# Tuning a minibinder against a fungal TRAPP subunit

The target is trafficking protein particle (TRAPP) complex subunit 2-like protein, from a fungus of uncertain classification. Its binding site is largely helical, bordered by a strand and loops.

Target sequence: MPFDVICIAVIGKTNNPLYIKNCSRNAAYPDLKCHYIAHTAIDLVEEKISTTKQADQYLGLLYALEELAVFGYITNTRVKFIIVTSLTDAAIKDQEMKALFRKIHNAYVALVSNPFWDPDAQRVISSPNFDRAIAQVAAGSSS

The starting binder has 80 residues in three helices: RIIFRQRQIIKLIKRNINDKEELYEFVTFMVEIVIVIFEREIEEEEKEEGEEDEEERRRRRKRRIKRIRRIFSLIIELLR

Folding the sequences together gives this model.
């Protein structure tokens, strides 16, 4: 497989973190760095939205470090998804990243379709079903 | 427009780093990220100079300066 998923984040419409999961193998990547990367990604997502007149939800690569790449996605309701991946020699295809984001988006829609979910409460996501969906997204990149 | 909350990230970093060696390593990581973002924005600005109007370039520069100021403010707060 061309890359590993290191971290997945969900950021609320008010730019509050709703979910950050360290998906690195054996938790090898530090949790604190995952949080900081998600933090910096918010600013870049907002810049990308303000400088382009596109309707696409997939924002593509936000930035890359020596061994990591950070990708962004925004929903019509202004919820943001971030995927951090390892870098490999092979180029990461937009179709593969779009497929991963689409799975995250579907899981989020299922979560918020619960009639007891209050999107304005800005609560941290605590859902075993959501956790399993995110784990499958991270594992699917390596199948 | 939604504004990033600097104080929450400062509290998180301070809570999770207990010695100066770890702190300096994390600050290095923060600096590396800002440098990479800065270089990417400069490259994009140079490639788009002929197509982008002057107002868009000015807005991009203003956001870049604001981001850099926020990052250095974070670093100063952490090292205090």
């Amino acid at each position: 497989m061309p890359f590993d998923v290191i971290c997945i984040a969900v950021i609320g419409k008010t730019n509050n973190p709703l979910y950050i999961k360290n998906c690195s193998r054996n938790a090898a990547y530090p949790d604190l760095k995952c949080h900081y990367i998600a933090h910096t990604a918010i600013d870049l997502v907002e810049e990308k939205i303000s400088t382009t007149k596109q309707a696409d939800q997939y924002l593509g690569l936000l930035y890359a470090l020596e061994e990591l790449a950070v990708f962004g996605y925004i929903t019509n309701t202004r919820v943001k998804f971030i995927i951090v991946t390892s870098l490999t020699d092979a180029a990461i295809k937009d179709q593969e990243m779009k497929a991963l984001f689409r799975k995250i988006h579907n899981a989020y829609v299922a979560l918020v379709s619960n009639p007891f979910w209050d999107p304005d409460a800005q609560r941290v996501i605590s859902s075993p079903n959501f956790d399993r969906a995110i784990a499958q997204v991270a594992a699917g990149s390596s199948s | 427009r939604i504004i990033f909350r600097q104080r929450q990230i400062i509290k998180l970093i301070k809570r999770n780093i207990n010695d100066k060696e770890e702190l300096y390593e994390f600050v290095t990581f923060m600096v590396e990220i800002v440098i990479v973002i800065f270089e990417r924005e400069i490259e994009e600005e140079e490639k788009e100079e002929g197509e982008e109007d002057e107002e868009e370039r000015r807005r991009r520069r203003k956001r870049r300066i604001k981001r850099i100021r926020r990052i250095f403010s974070l670093i100063i707060e952490l090292l205090r």

On the target, the helical surface runs from Leu32 to Thr51, mixing nonpolar side chains with charged ones such as Asp43 and Glu47. The strand carries Leu61 to Ala64, followed by Leu65 and Glu67 in a loop.

All structures and binding outcomes here are computed, not measured. Each candidate is compared with the parent sequence, the best design up to that point.

## N16W, F26Y and R40F

Does binding survive N16W, F26Y and R40F intact? No, it is predicted to weaken sharply. In the parent, binder Asn16 touches target Leu32, binder Phe26 lies against target Leu32, Lys33 and Tyr36, and binder Arg40 hydrogen-bonds to the target strand's backbone. Phenylalanine cannot make those bonds, but with no reliable model of the complex, the cause stays open.

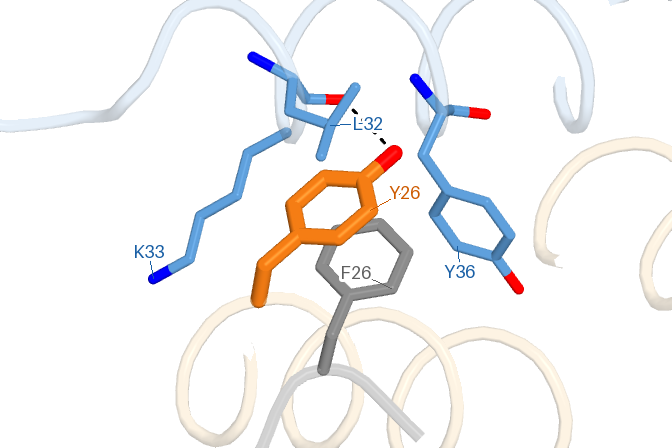
F26Y beside target Leu32, Lys33 and Tyr36, with the old side chain gray, the new one orange and target residues blue. Each close-up shows one of several predicted models, with close polar atoms joined by dashes; the text goes by what most predictions agree on, which may be fewer bonds.

## E41F

What's the effect of E41F on binding? Negative, and strongly so in the prediction. Binder Glu41 sits near target Glu47, so removing its charge might seem helpful. Yet the candidate finds no convincing placement, which the contacts don't explain.

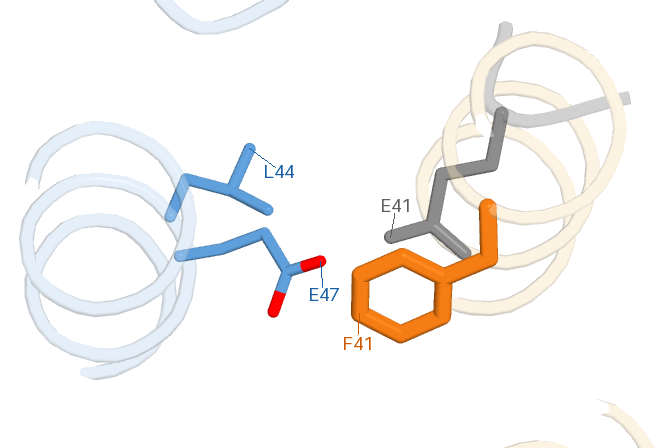
E41F with target Leu44 and Glu47.

## I13F

Is there any binding benefit from I13F? None: it's a large predicted liability. Binder Ile13, on the first helix, rests against target Leu32. The docking becomes uncertain with phenylalanine, perhaps because the ring is too bulky here.

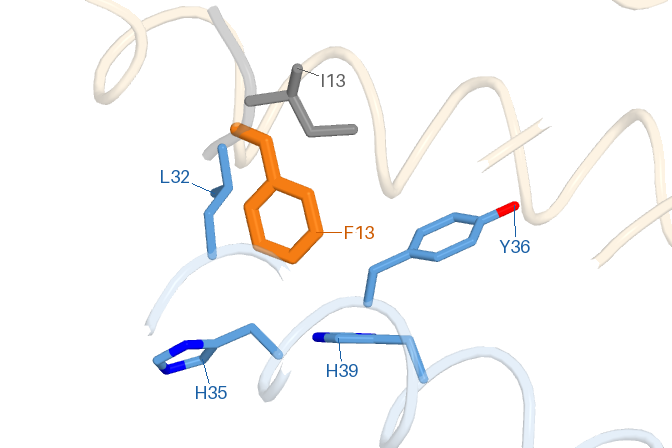
I13F near target Leu32, His35, Tyr36 and His39.

## E32R

Does E32R hurt binding? No, it is predicted to help. Binder Glu32, on the second helix, has no lasting target contact, whereas arginine forms a salt bridge with target Glu67. That pairing plausibly outweighs the bridge lost between binder Arg67 and target Glu47. This candidate becomes the parent sequence.

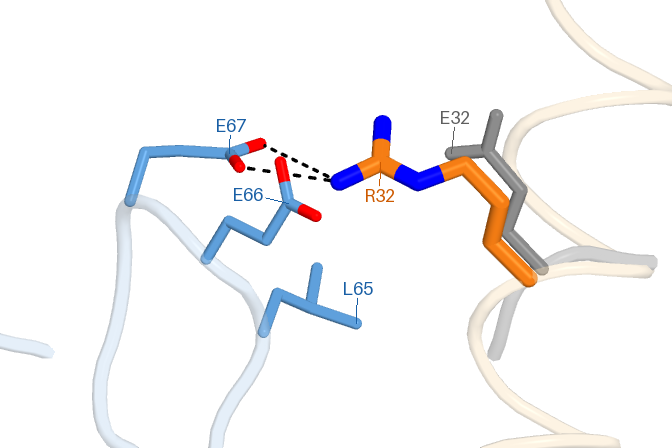
E32R beside target Leu65, Glu66 and Glu67.

## R1K, F29E and R40I

Is there a binding penalty from R1K, F29E and R40I? Yes, a heavy predicted one. The parent's Arg1 touches target Thr14, its Arg40 bonds to the strand, and its Phe29 nestles among target Lys33, Tyr36, Ile37 and Leu65. No trustworthy complex emerges. A charge in that mostly nonpolar patch is a likely culprit, though it isn't tested alone.

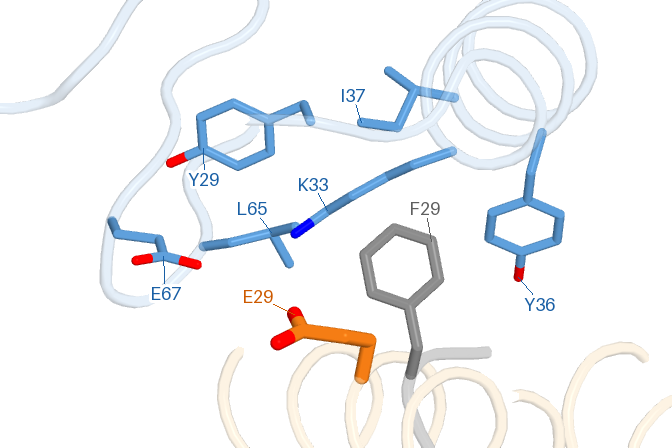
F29E among target Lys33, Tyr36, Ile37 and Leu65.

## I9M, F26M, V34I and R80Q

Could I9M, F26M, V34I and R80Q give the binder a tighter hold? Yes, the modelled hold is tighter. Binder Met9 keeps isoleucine's contacts with target His35, Tyr36 and His39, and binder Met26 keeps those with target Leu32, Lys33 and Tyr36. The binder's Ile34 only grazes target Tyr36, and position 80 stays uninvolved.

Binder Gln6 also gains a hydrogen bond to target Tyr36. Flexible methionines may fit this surface better, but the credit belongs to the group, and all four carry forward.

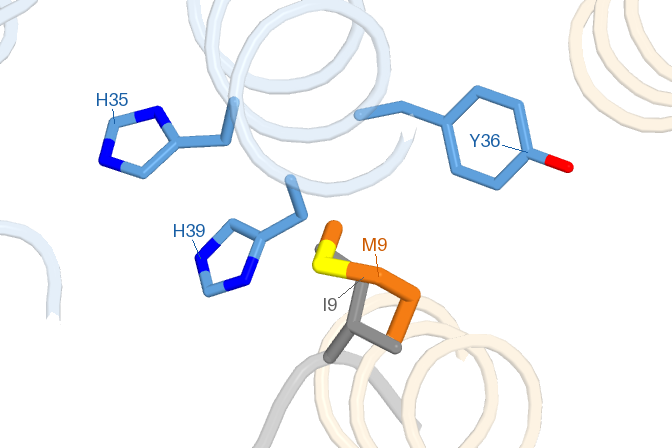
I9M against target His35, Tyr36 and His39.

## V36A, E41F and R67I

Does binding come through V36A, E41F and R67I intact? Yes, and it is predicted to improve greatly. Binder Val36 leans on target Tyr63, while the smaller alanine just brushes Tyr63, Ala64 and Leu65. Binder Phe41 covers target Leu44 and Glu47, where glutamate hardly made contact. On the third helix, Ile67 settles against target Asp43 and Glu47, replacing an arginine that had drifted out of contact.

Even acidic side chains have carbon stems to pack against, which may explain the fit. E41F fared badly alone in the starting binder, so its effect appears to depend on context. This is the new parent sequence.

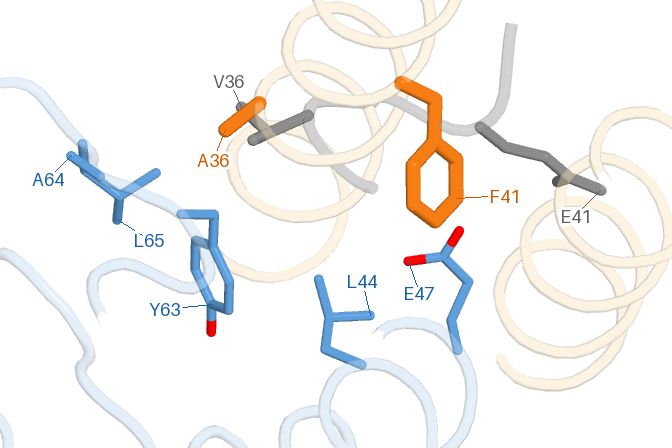
V36A and E41F with target Leu44, Glu47, Tyr63 and Leu65.

## R32A

What does R32A do to predicted binding? It weakens. Binder Arg32 lies along target Leu65 and pairs with target Glu67. Alanine loses the salt bridge and scarcely reaches the leucine, suggesting that both charge and length matter. Arginine stays.

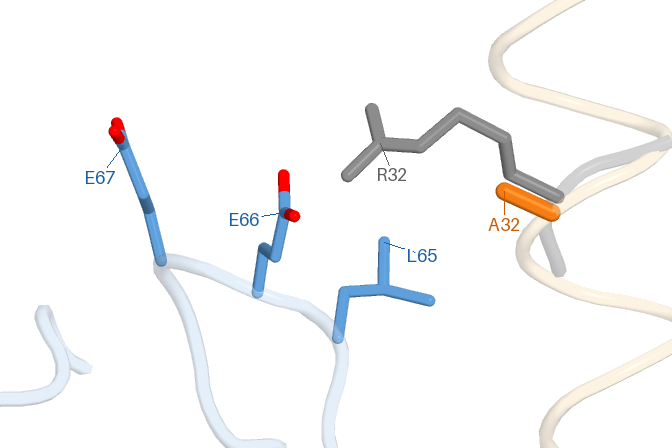
R32A beside target Leu65, Glu66 and Glu67.

## R5E, F29A, A36V and E44D

Does binding benefit from R5E, F29A, A36V and E44D? No, the set is a major predicted liability. In the parent, binder Arg5 touches target Ile42, binder Ala36 skims the strand, and binder Glu44 pairs with target Lys48. Removing the binder's Phe29 ring could leave a hollow beside target Tyr36, but the model is too uncertain to assign blame.

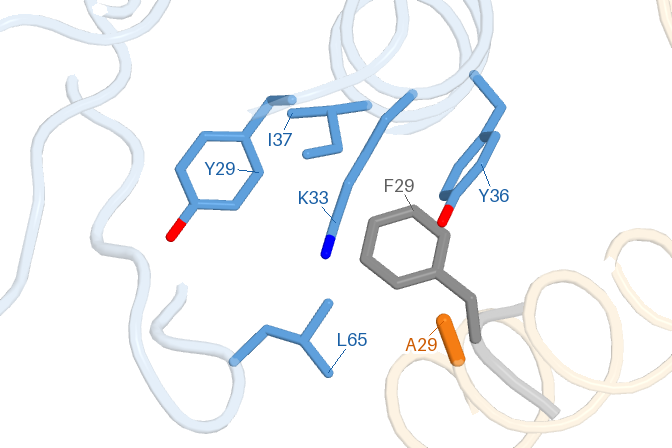
F29A among target Lys33, Tyr36, Ile37 and Leu65.

## M26W

Does M26W harm binding? No, predicted binding is essentially unchanged. Like methionine, the binder's tryptophan contacts target Leu32 and Tyr36, and it adds Lys33. Contacts shift elsewhere, with binder Phe29 leaving target Leu65, so gains and losses may cancel. The parent keeps Met26.

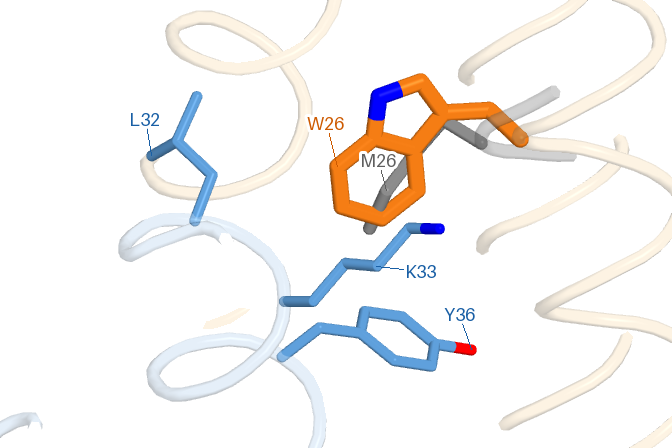
M26W against target Leu32, Lys33 and Tyr36.

## R60L

Any binding penalty from R60L? None is predicted, and no bonus either. Binder Arg60 touches target Thr51 and hydrogen-bonds to its backbone. Leucine keeps only the packing, so that bond seems dispensable. The parent is unchanged.

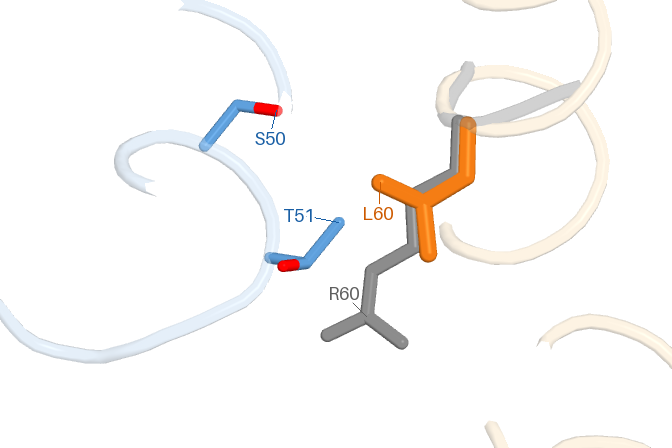
R60L near target Ser50 and Thr51.

## M30I

Could M30I tighten the binder's hold? No, the computed hold stays similar. Either side chain at binder position 30 rests on target Tyr36, suggesting that a midsized nonpolar residue is enough. Methionine remains.

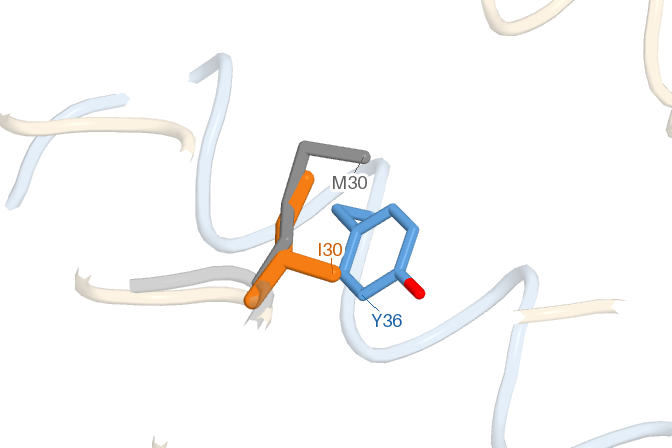
M30I against target Tyr36.

## R5V, I37E, R40V and E44R

Does binding survive R5V, I37E, R40V and E44R? No, it is expected to weaken greatly. Binder position 5 trades target Ile42 for His39. Binder Ile37 lies against target Leu44 and Tyr63, whereas glutamate loses the tyrosine and brings a negative charge near target Asp43.

Binder Val40 touches target Leu44 and Tyr63 but gives up the backbone hydrogen bond. Binder position 44 switches its salt bridge from target Lys48 to Glu47. The new pairing may be too little to offset the repulsion and lost bond.

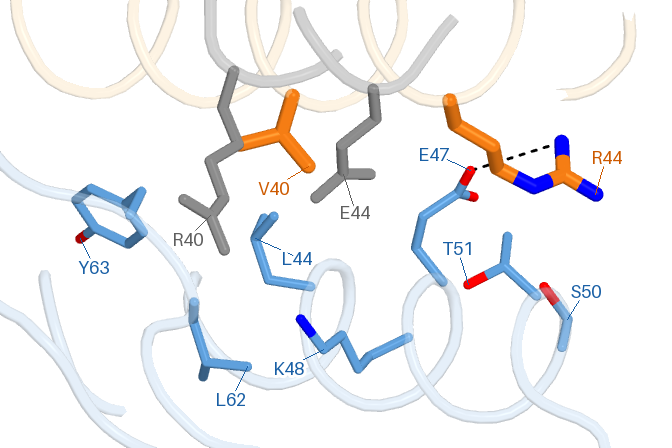
R40V and E44R with target Leu44, Glu47, Lys48 and Tyr63.

## E25I, F29Y, I37M and F41Y

What's the effect of E25I, F29Y, I37M and F41Y on binding? Strongly negative, by prediction. Isoleucine cannot keep binder Glu25's salt bridge to target Lys33. The tyrosines add hydroxyls to rings that contact target Leu65 and Leu44, respectively, and methionine reshapes the binder's contact with target Tyr63. Any of these could matter, since no dependable arrangement is found.

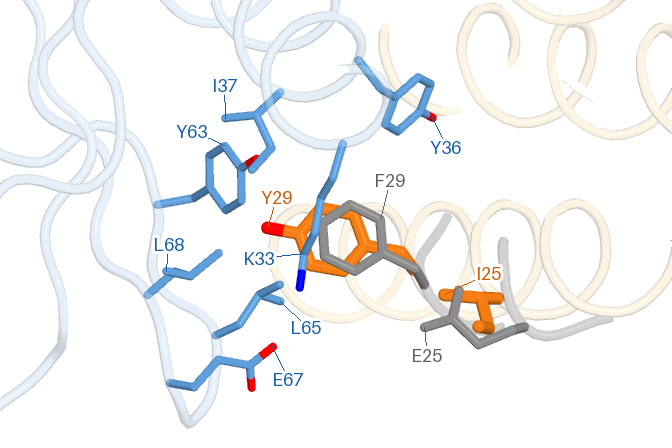
F29Y and E25I near target Lys33, Tyr36, Ile37 and Leu65.

## F4R, E44K, R70N and L74I

Any binding benefit from F4R, E44K, R70N and L74I? None; the predicted cost is large. Binder position 4 makes no lasting contact either way. Binder Lys44 hydrogen-bonds to target Thr51 but forfeits the bridge to Lys48. The binder's Asn70 loses arginine's bridge to target Asp43, and its Ile74 loses leucine's contact with target His39. These losses probably add up.

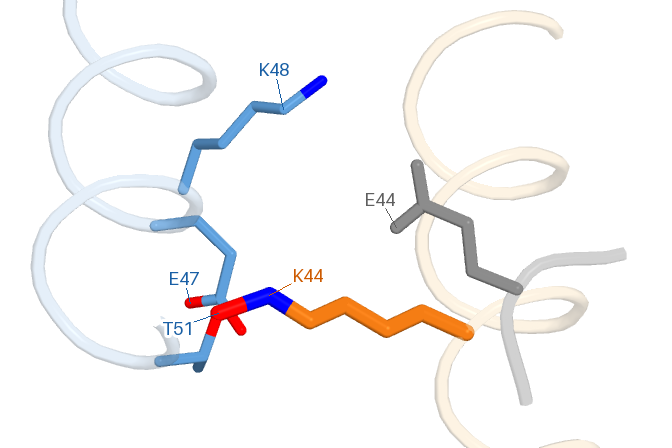
E44K with target Glu47, Lys48 and Thr51.

## I13V, R32P, R40L and R70N

Do I13V, R32P, R40L and R70N hurt binding? Yes, the model says they do. Binder Val13 meets target Leu32 more fully than isoleucine does. However, the departing arginines take with them the salt bridges to target Glu67 and Asp43 and the hydrogen bond to target Leu61. Binder Pro32 and Leu40 make only glancing contacts, and proline may also strain the helix.

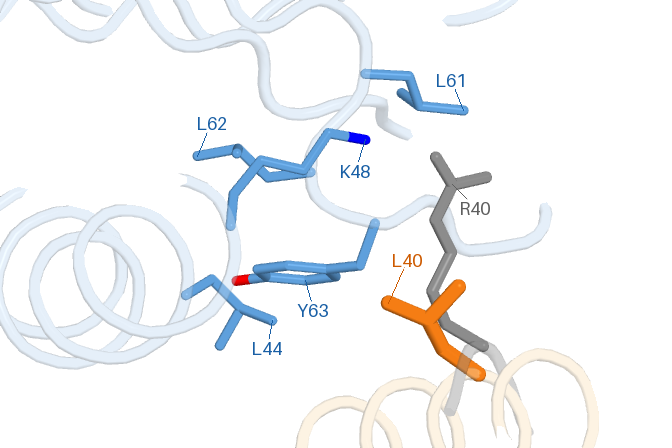
R40L near target Leu44, Leu61, Leu62 and Tyr63.

## I67R

Is there a penalty for I67R? Yes, predicted binding drops. Binder Ile67 sits against target Asp43 and Glu47, while the restored arginine holds on to neither, despite its complementary charge. This lone reversal suggests that isoleucine contributes to the earlier gain, and it stays.

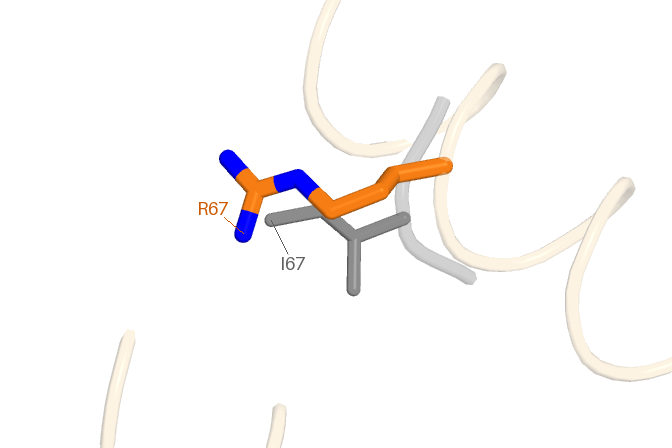
I67R, with the old binder laid onto the new pose and no target residue close enough to draw.

## M30F, R32M and I67K

Could M30F, R32M and I67K give a tighter hold? No, the predicted hold is far looser. The set replaces binder Met30, next to target Tyr36, with a bulkier ring, removes the charge that pairs with target Glu67, and gives up binder Ile67. Other substitutions at the latter two positions hurt on their own, but without a credible complex the effects can't be separated.

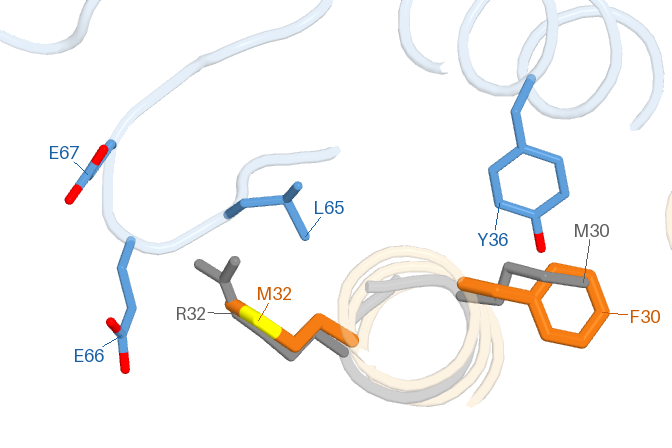
R32M and M30F with target Tyr36, Leu65 and Glu67.

## What this target wants

The best design carries I9M, F26M, E32R, V34I, V36A, E41F, R67I and R80Q. It has a confidently modelled interface and far better predicted binding than the start.

Final sequence: RIIFRQRQMIKLIKRNINDKEELYEMVTFMVRIIIAIFERFIEEEEKEEGEEDEEERRRRRKRRIKIIRRIFSLIIELLQ

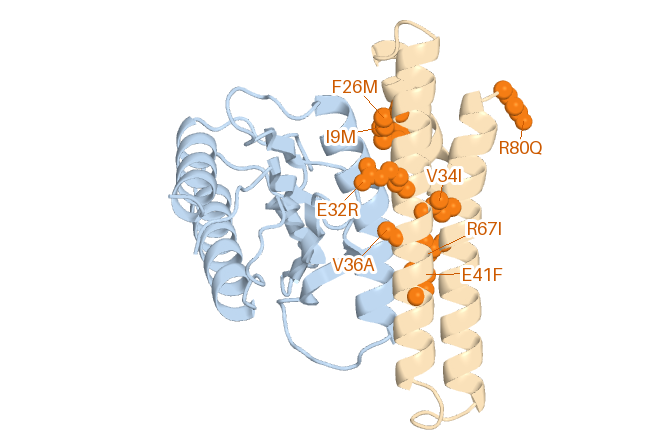
The final complex, with the target pale blue, the binder pale orange and side chains that differ from the start as orange spheres.

The predictions favor a nonpolar core around target Tyr36, supplied by binder Met9, Met26, Phe29, Met30 and Ile33. Binder position 26 also accepts tryptophan, and position 30 isoleucine. Binder Ile37 and Phe41 extend this surface over target Leu44, with Phe41 succeeding only in the company of Ala36 and Ile67.

Single substitutions give the clearest support to arginine at binder position 32, facing target Glu67, and to isoleucine over arginine at 67. Binder Arg60 appears replaceable. Grouped substitutions suggest, less firmly, keeping binder Arg40 for the target's strand backbone, and binder Glu25, Glu44 and Arg70 for target Lys33, Lys48 and Asp43, respectively.

The predictions argue against a bulky ring at binder position 13 and, more tentatively, against an acid at 37 or any of the replacements tried for Phe29.